# Side-chain swaps in a minibinder against Stage II sporulation E

The target is Stage II sporulation E from Actinomycetota, possibly a single domain of it.

Target sequence: MAARRLLVNSGHDVNGVLAGLVAELAAQGGLAAPQAYRLRLAADEITTNIACHGYRGAPGVIDLGGYAAHGRVWLSIEDDAPPFDPRGHHPDPRLQAEPPLRAAGGLGLHLALTVVDEFGYEHVRGRNRNILVLHRERGGHRGATTDGGNDERYDRASRR

Starting minibinder sequence: DDPEYEFEVTATLELLGDGSVRLDVKVRPLNDDDDDDDERAEEVLESFVDSFRRQGVDPRARFR

The two are predicted to dock like this:
């Protein structure tokens, strides 16, 4: 295992971390530039929501996890804020009417979730976990004609 | 593709409440069978660090 700690000067460097993380994951996964932008857009919207609405400016942790394999890029975003499904789903019916009013600009978050190939949400062990998946496009480069792109079992693998 | 060298990156962002952020980055092999995986993990970590630097992220602190 390799580890390194970086000191980041301010909150604006969160965007730089996401940009760097997504760019490298996209490169490892062979994503075309438009796909990398879609992943970055969705990740930016989710992390901004966590910081602004989840933690509301208070101290908190956001864990970004990812890998690139088998023609896919997988990215998870975890936090310790109160439960919130970015798709506007609320487990508590009493709060069901609140998010549409608060998120008058919420089209950004909802729209951002639709630009990735897959999105998942779960709340496990006291943490929100958001999962974004992009599949490498066939036309992204020449050597990708027979890379097993019809494998639909990865959804089950991610659930274990 | 070499599935036996697949790696997971974890970037932990600690929001400190004063507008500052602390970043820890870890890389681990998904298949933990080979001593070469540690050297490969260091190379992958450096790739992410280089990508962060290109985005203006300042790598001031080092873990000892």
């Amino acid at each position: 295992m390799a580890a390194r700690r970086l000191l980041v000067n301010s909150g604006h460097d969160v965007n730089g971390v996401l940009a760097g993380l997504v760019a490298e994951l996209a490169a490892q996964g062979g994503l075309a530039a438009p796909q990398a932008y879609r992943l970055r857009l969705a990740a930016d919207e989710i992390t901004t929501n966590i910081a602004c609405h989840g933690y509301r400016g208070a101290p908190g942790v956001i864990d970004l996890g990812g890998y690139a394999a088998h023609g896919r890029v997988w990215l998870s975003i975890e936090d310790d804020a109160p439960p919130f499904d970015p798709r506007g789903h609320h487990p508590d019916p009493r709060l069901q009417a609140e998010p549409p009013l608060r998120a008058a600009g919420g089209l950004g978050l909802h729209l951002a979730l639709t630009v990735v190939d897959e999105f998942g949400y779960e709340h496990v062990r006291g943490r929100n976990r958001n999962i974004l998946v992009l599949h490498r496009e066939r036309g992204g480069h020449r050597g990708a004609t027979t890379d097993g792109g019809n494998d639909e079992r990865y959804d089950r693998a991610s659930r274990r | 593709d070499d599935p036996e060298y697949e790696f997971e990156v974890t970037a932990t962002l600690e929001l400190l409440g004063d507008g500052s952020v602390r970043l820890d980055v870890k890389v681990r092999p998904l298949n933990d069978d080979d001593d070469d995986d540690d050297e490969r993990a260091e190379e992958v970590l450096e790739s992410f660090v280089d990508s962060f630097r290109r985005q203006g992220v300042d790598p001031r602190a080092r873990f000892r």

Every structure and binding outcome here comes from computer prediction, not from measurement.

## Variant 1: E42P/S51T/A61M

The starting design is the first template, the best design so far. Its Glu42 rests against target Ala2, Ser51 hydrogen-bonds to the backbone of target Gly20, and Ala61 grazes target residues 5–7. How does E42P/S51T/A61M compare with it?

Prediction: It binds worse. Thr51 trades the Gly20 bond for one to target Glu24, while Pro42 still meets Ala2. The lost bond or a proline straining the binder's helix could be responsible.

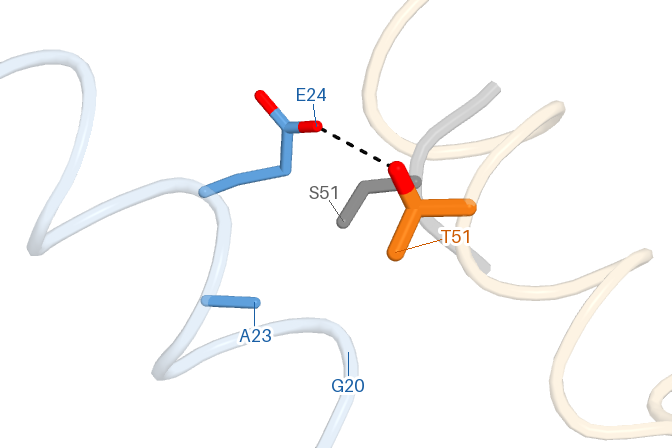
S51T near target Gly20, Ala23 and Glu24, with the old side chain gray, the new one orange and target residues blue. Only one of the repeated predictions is pictured each time, with dashes for its possible hydrogen bonds; some don't hold up in repeat predictions, and the text doesn't count them.

## Variant 2: R62K

Binder Arg62 lies near the like-charged target Arg4. Is it true that R62K would leave binding unaffected?

Prediction: Yes, essentially. Lys62 meets target Asn9 instead, and this loop position seems to accept either positive side chain.

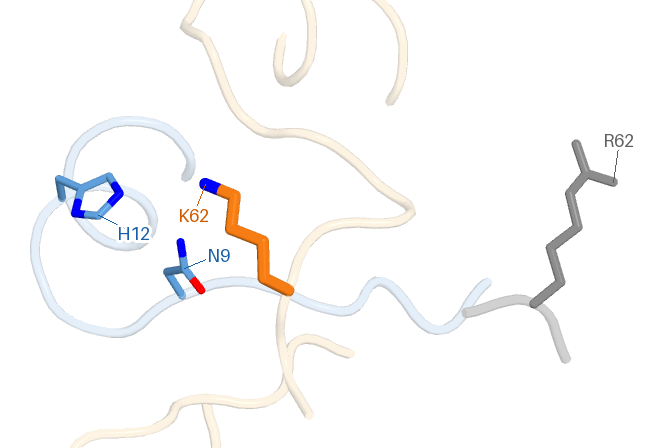
R62K near target Asn9 and His12, with the old binder laid onto the new pose.

## Variant 3: A11E/D24E/K26P

On the binder's strands, Ala11 pairs its backbone with target Leu64, Asp24 forms a salt bridge with target Arg5, and Lys26 contacts target Ala3. Would A11E/D24E/K26P make binding worse or better?

Prediction: Far worse, with no reliable bound arrangement. Proline lacks a backbone NH and may break the second strand, though either glutamate could contribute.

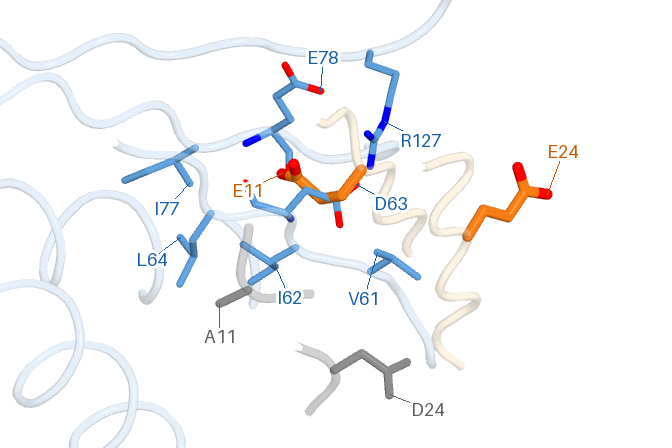
D24E and A11E, laid onto the earlier design's pose, with target residues including Asp63, Leu64 and Arg127.

## Variant 4: V9Q/V21L/F48L

Binder Val9 touches target Leu21 and Gly66, and Val21 touches target Val8 and Val14. Binder Phe48 covers target Leu21, Glu24, Leu25 and Gln28. Should V9Q/V21L/F48L go into affinity maturation?

Prediction: Yes, it seems to boost binding and becomes the template. Gln9 keeps the backbone pairing with Gly66 and adds a hydrogen bond to Gln28. Binder Leu21 meets target Val8 and Asp13, while Leu48 retains target Leu21 and Glu24. The smaller Leu48 may leave room for Gln9, but no swap can be credited alone.

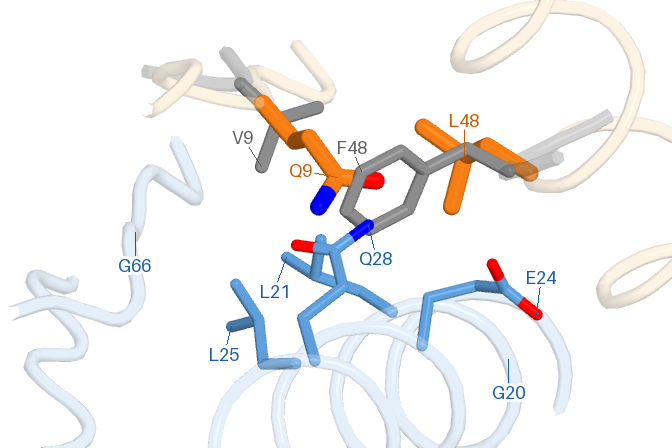
V9Q and F48L near target Leu21, Glu24, Leu25, Gln28 and Gly66.

## Variant 5: L21I

Binder Leu21 pairs its backbone with target Val8 and leans on Val8 and Asp13. Is binding up, down or flat after L21I?

Prediction: Flat. Ile21 shifts its contact to target Gly11 but keeps the backbone bond, which probably matters more than the side chain's shape.

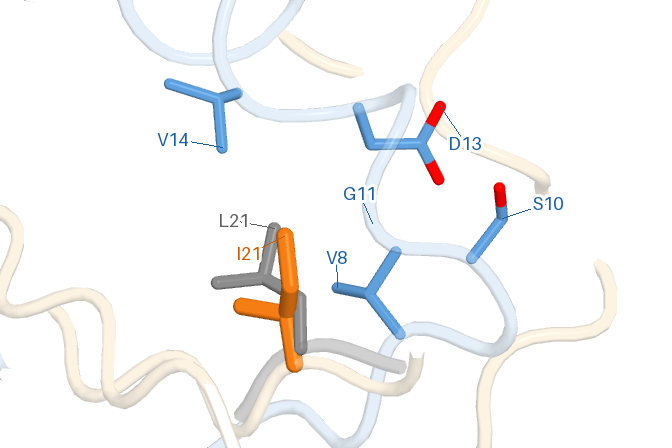
L21I near target Val8, Gly11, Asp13 and Val14.

## Variant 6: E14N/L45K/S51G

Binder Glu14 skims target Gly60 and Val61, and Leu45 lies across target Ala2, Ala3 and Arg4. Binder Ser51 bonds to target Gly20 and touches Glu24. Would E14N/L45K/S51G lose grip on the target?

Prediction: Yes, its grip would loosen. Lys45 finds no lasting contact and Gly51 hardly reaches Gly20. The binder shifts, losing backbone bonds to target Leu6 and Val8. A positive charge near Arg4 and a flexible glycine in the helix are both plausible causes.

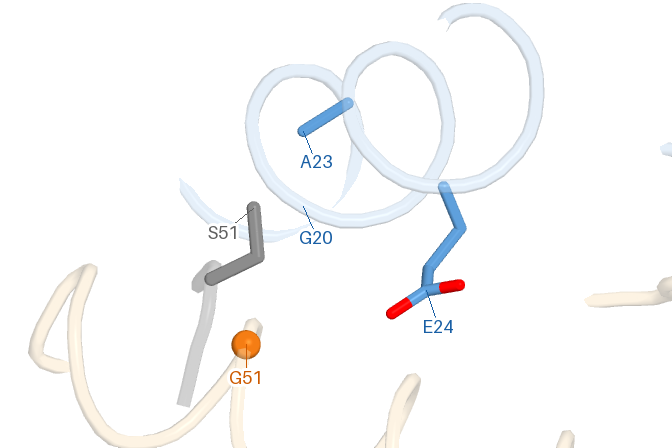
S51G near target Gly20, Ala23 and Glu24.

## Variant 7: D1E/V25Q/K26M

Binder Asp1 has no lasting target contact, Val25 pairs its backbone with target Arg4, and Lys26 brushes target Ala2 and Ala3. After D1E/V25Q/K26M, how does binding compare with the template's?

Prediction: It is far worse, and no trustworthy complex emerges. Replacing strand-favoring valine with polar glutamine may unsettle the pairing. However, Lys26 also changes in variant 3, so its loss could matter too.

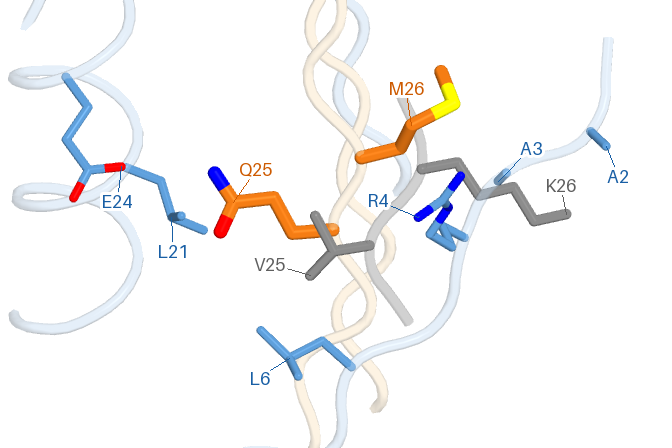
V25Q and K26M near target Ala2, Ala3, Arg4 and Leu6.

## Variant 8: E6Q/F7L/Q55M

Binder Glu6 touches target Ala69, Phe7 grazes target Gly66 and Tyr67, and Gln55 rests on target Gly16 and Ala19. Is it true that E6Q/F7L/Q55M would leave binding unaffected?

Prediction: No, binding would drop. The new residues keep those contacts, and Gln6 adds a hydrogen bond to target His70, so the local contacts do not explain the result. Among the losses elsewhere is binder Ser51's bond to target Gly20.

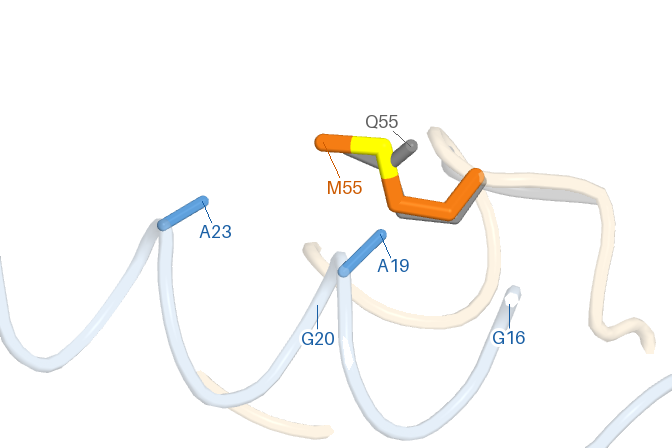
Q55M near target Gly16, Ala19, Gly20 and Ala23.

## Variant 9: A61S

Binder Ala61, in a loop, only brushes target Leu7. Would A61S make binding worse or better?

Prediction: Neither. Ser61 skims target Arg5 and Leu6 and is probably too short to add much. A new backbone bond between binder Arg60 and Leu7 brings no clear benefit.

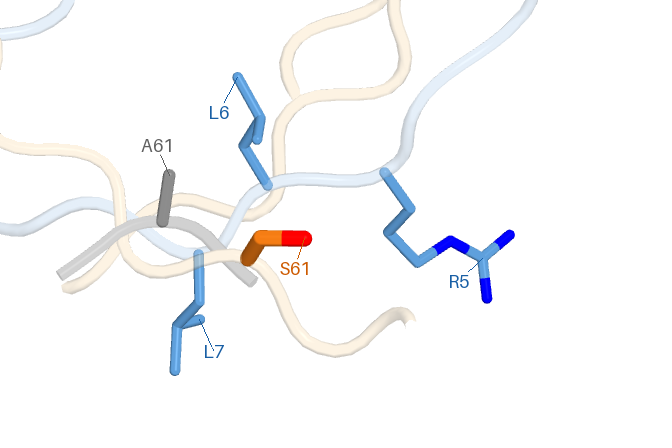
A61S near target Arg5, Leu6 and Leu7.

## Variant 10: V44I

Val44, on the binder's helix, makes glancing contact with target Gln28. Should V44I go into affinity maturation?

Prediction: It is optional, as binding seems unaffected. Ile44 has no lasting target contact, suggesting that this position is peripheral.

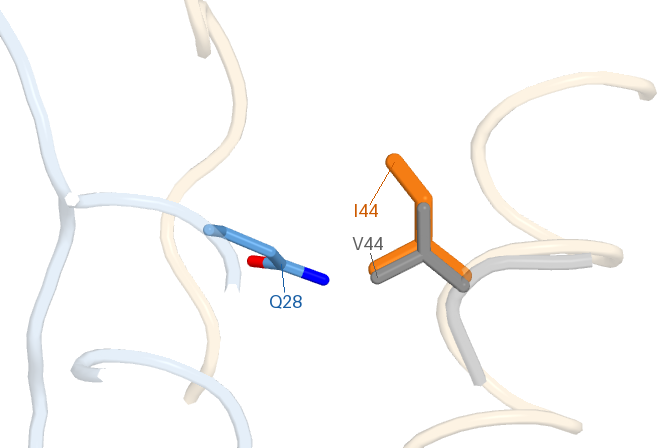
V44I near target Gln28.

## Variant 11: F52G

Binder Phe52 sits against Val17, Gly20 and Leu21 on a target helix. Is binding up, down or flat after F52G?

Prediction: Sharply down, with no dependable placement of the binder. Gly20 has no side chain, leaving room for a ring between its hydrophobic neighbors. The swap probably empties that space and may also weaken the binder's helix.

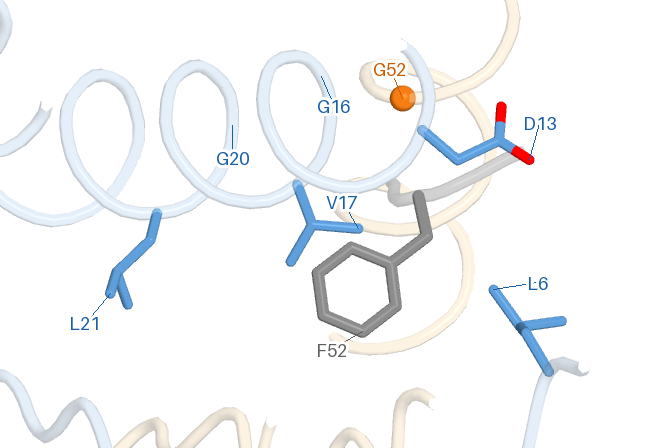
F52G near target Val17, Gly20 and Leu21.

## Variant 12: L21M/L23I/A61W

Binder Leu21 contacts target Val8 and Asp13, Leu23 contacts target Leu6, Val8 and Val17, and Ala61 brushes target Leu7. Would L21M/L23I/A61W lose grip?

Prediction: No, its grip stays about the same. Met21 adds target Val14, Ile23 gives up Val17, and Trp61 spreads over target Arg4, Arg5 and Leu6. Both strand positions keep their backbone bonds and seem to tolerate other hydrophobic residues, though gains and losses could be cancelling.

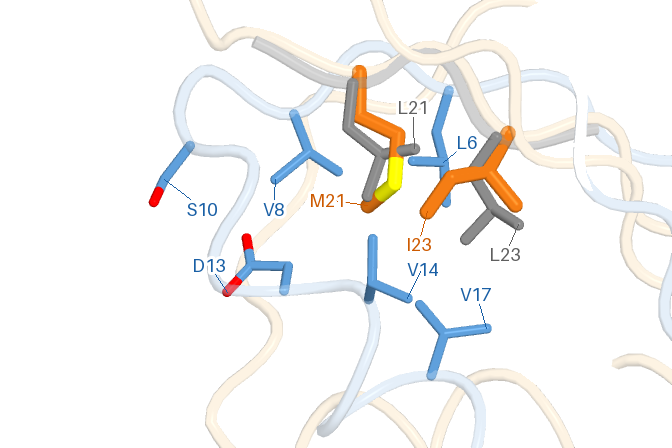
L21M and L23I near target Leu6, Val8, Asp13, Val14 and Val17.

## Variant 13: T12R/G17A/L45A

Binder Thr12 hydrogen-bonds to target Asp63, Gly17 grazes target Pro59, and Leu45 covers target Ala2, Ala3 and Arg4. How does T12R/G17A/L45A compare with the template?

Prediction: It binds comparably. Arg12 forms a salt bridge with Asp63 but also approaches the positive target Arg127, which may offset the gain. Ala45 gives up most of the leucine's contact, so bulk there appears dispensable, at least in this combination.

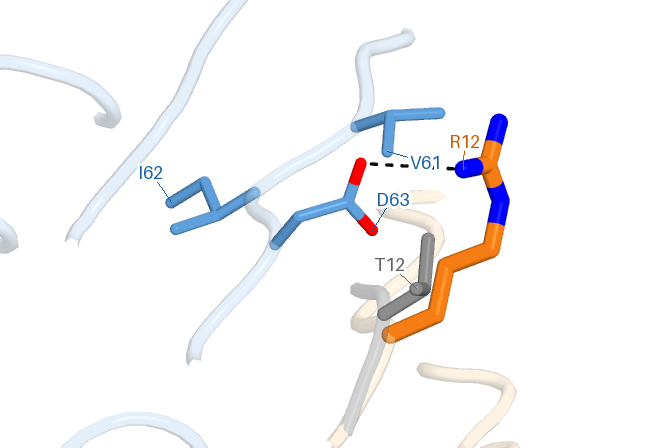
T12R near target Val61, Ile62 and Asp63.

## Variant 14: D1S/T10V/R22K

Binder Asp1 stays clear of the target, Thr10 skims target Leu64 and Gly65, and Arg22 lies against the like-charged target Arg5. Is it true that D1S/T10V/R22K would leave binding unaffected?

Prediction: Yes, essentially. Ser1 and Val10 behave like the residues they replace, and Lys22 contacts target Leu7 instead. These mild swaps probably leave the strand pairing undisturbed.

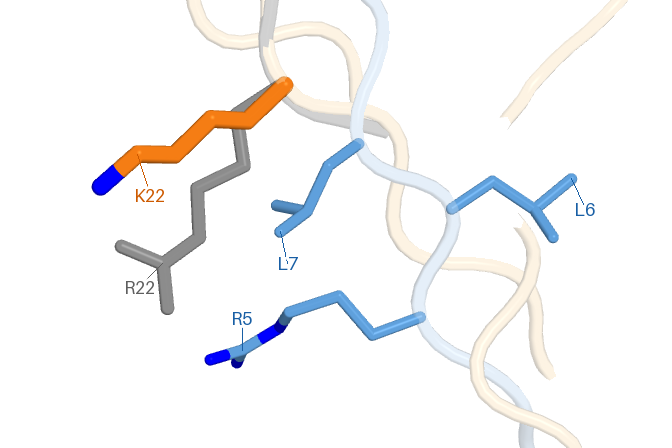
R22K near target Arg5, Leu6 and Leu7.

## Variant 15: A61E

Binder Ala61 still has only slight contact with target Leu7. Would A61E make binding worse or better?

Prediction: Better, and this variant becomes the template. Glu61 forms a salt bridge with target Arg4, while binder Arg60 and Arg62 gain backbone bonds to target Leu7 and Arg5. Charge is the likely difference, since the Ser61 and Trp61 variants also gain the Arg60 bond without improving.

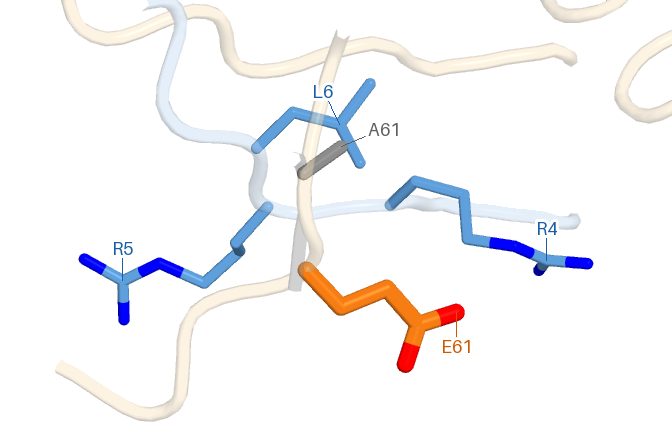
A61E near target Arg4, Arg5 and Leu6, with the old binder laid onto the new pose.

## Variant 16: Q9V/F52L/R62L

Binder Gln9 hydrogen-bonds to target Gln28, and Phe52 contacts target Val17, Gly20 and Leu21. Binder Arg62 now runs along target residues 5–7 and bonds to the Leu6 backbone. Should Q9V/F52L/R62L go into affinity maturation?

Prediction: No, it seems to undermine binding severely. Val9 touches target Leu21 but cannot bond to Gln28, Leu52 no longer reaches Leu21, and Leu62 loses the Leu6 bond. These losses may add up.

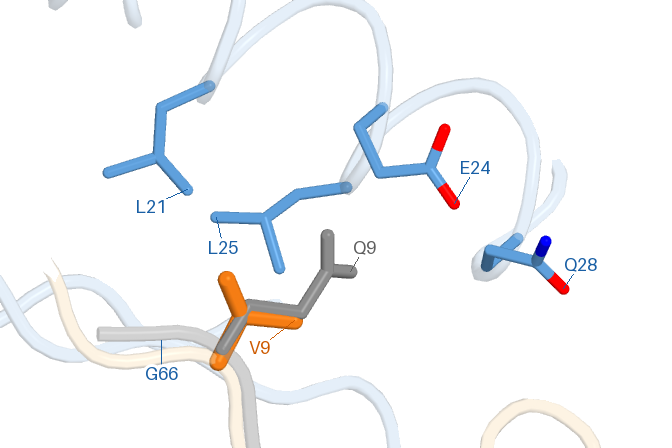
Q9V near target Leu21, Glu24, Leu25, Gln28 and Gly66.

## Variant 17: F52L

In the template, binder Phe52 spans target Val17, Gly20 and Leu21. Is binding up, down or flat after F52L alone?

Prediction: Down. Leu52 keeps Val17 and Gly20 but misses Leu21, so it probably fills only part of the ring's space. The drop is smaller than in variant 16, suggesting that Q9V, R62L or both add to the cost there.

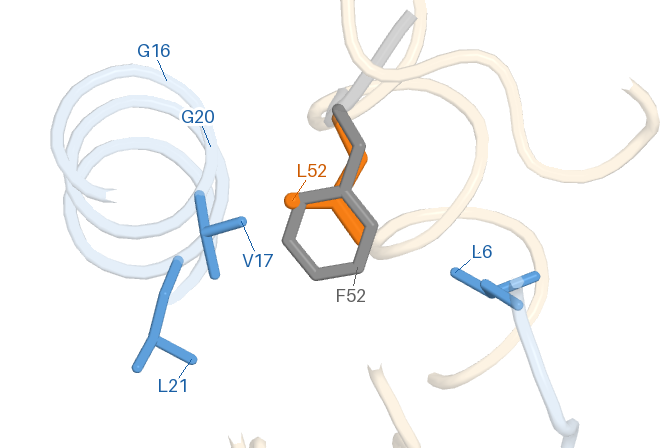
F52L near target Val17, Gly20 and Leu21.

## The best design

Variant 15 is the best overall. It carries V9Q/V21L/F48L/A61E and is predicted to bind far better than the starting design, with a confidently modelled interface.

Final minibinder sequence: DDPEYEFEQTATLELLGDGSLRLDVKVRPLNDDDDDDDERAEEVLESLVDSFRRQGVDPRERFR

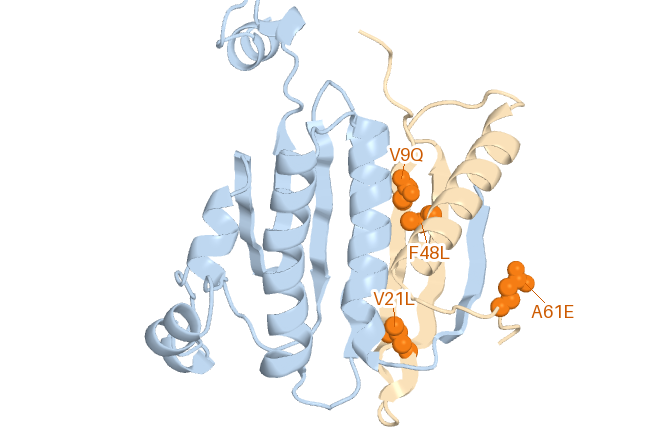
The final complex, with the target pale blue, the binder pale orange and side chains that differ from the start as orange spheres.

## What this target wants from a binder

The predictions favor two binder strands that pair backbone to backbone with the target. Binder positions 9, 11, 13 and 15 follow target Gly66 to Gly60, while 21, 23, 25 and 27 follow target Val8 to Ala2. Hydrophobic side chains suit binder positions 13, 21 and 23, with some freedom of shape at the last two.

On the binder's helix, the predictions favor phenylalanine at 52 over target Val17, Gly20 and Leu21, and serine at 51 bonding to Gly20. Binder Gln9, which reaches target Gln28, is favored in combination with Leu21 and Leu48. Target Arg4 appears to reward negative charge, forming salt bridges with binder Glu42, Glu46 and Glu61.

The clearest thing to avoid is shrinking binder Phe52. Prolines in the binder's strand or helix, lysine at 45, and replacement of Val25, Lys26 or Ser51 also accompany weaker predicted binding, though only in variants with several swaps.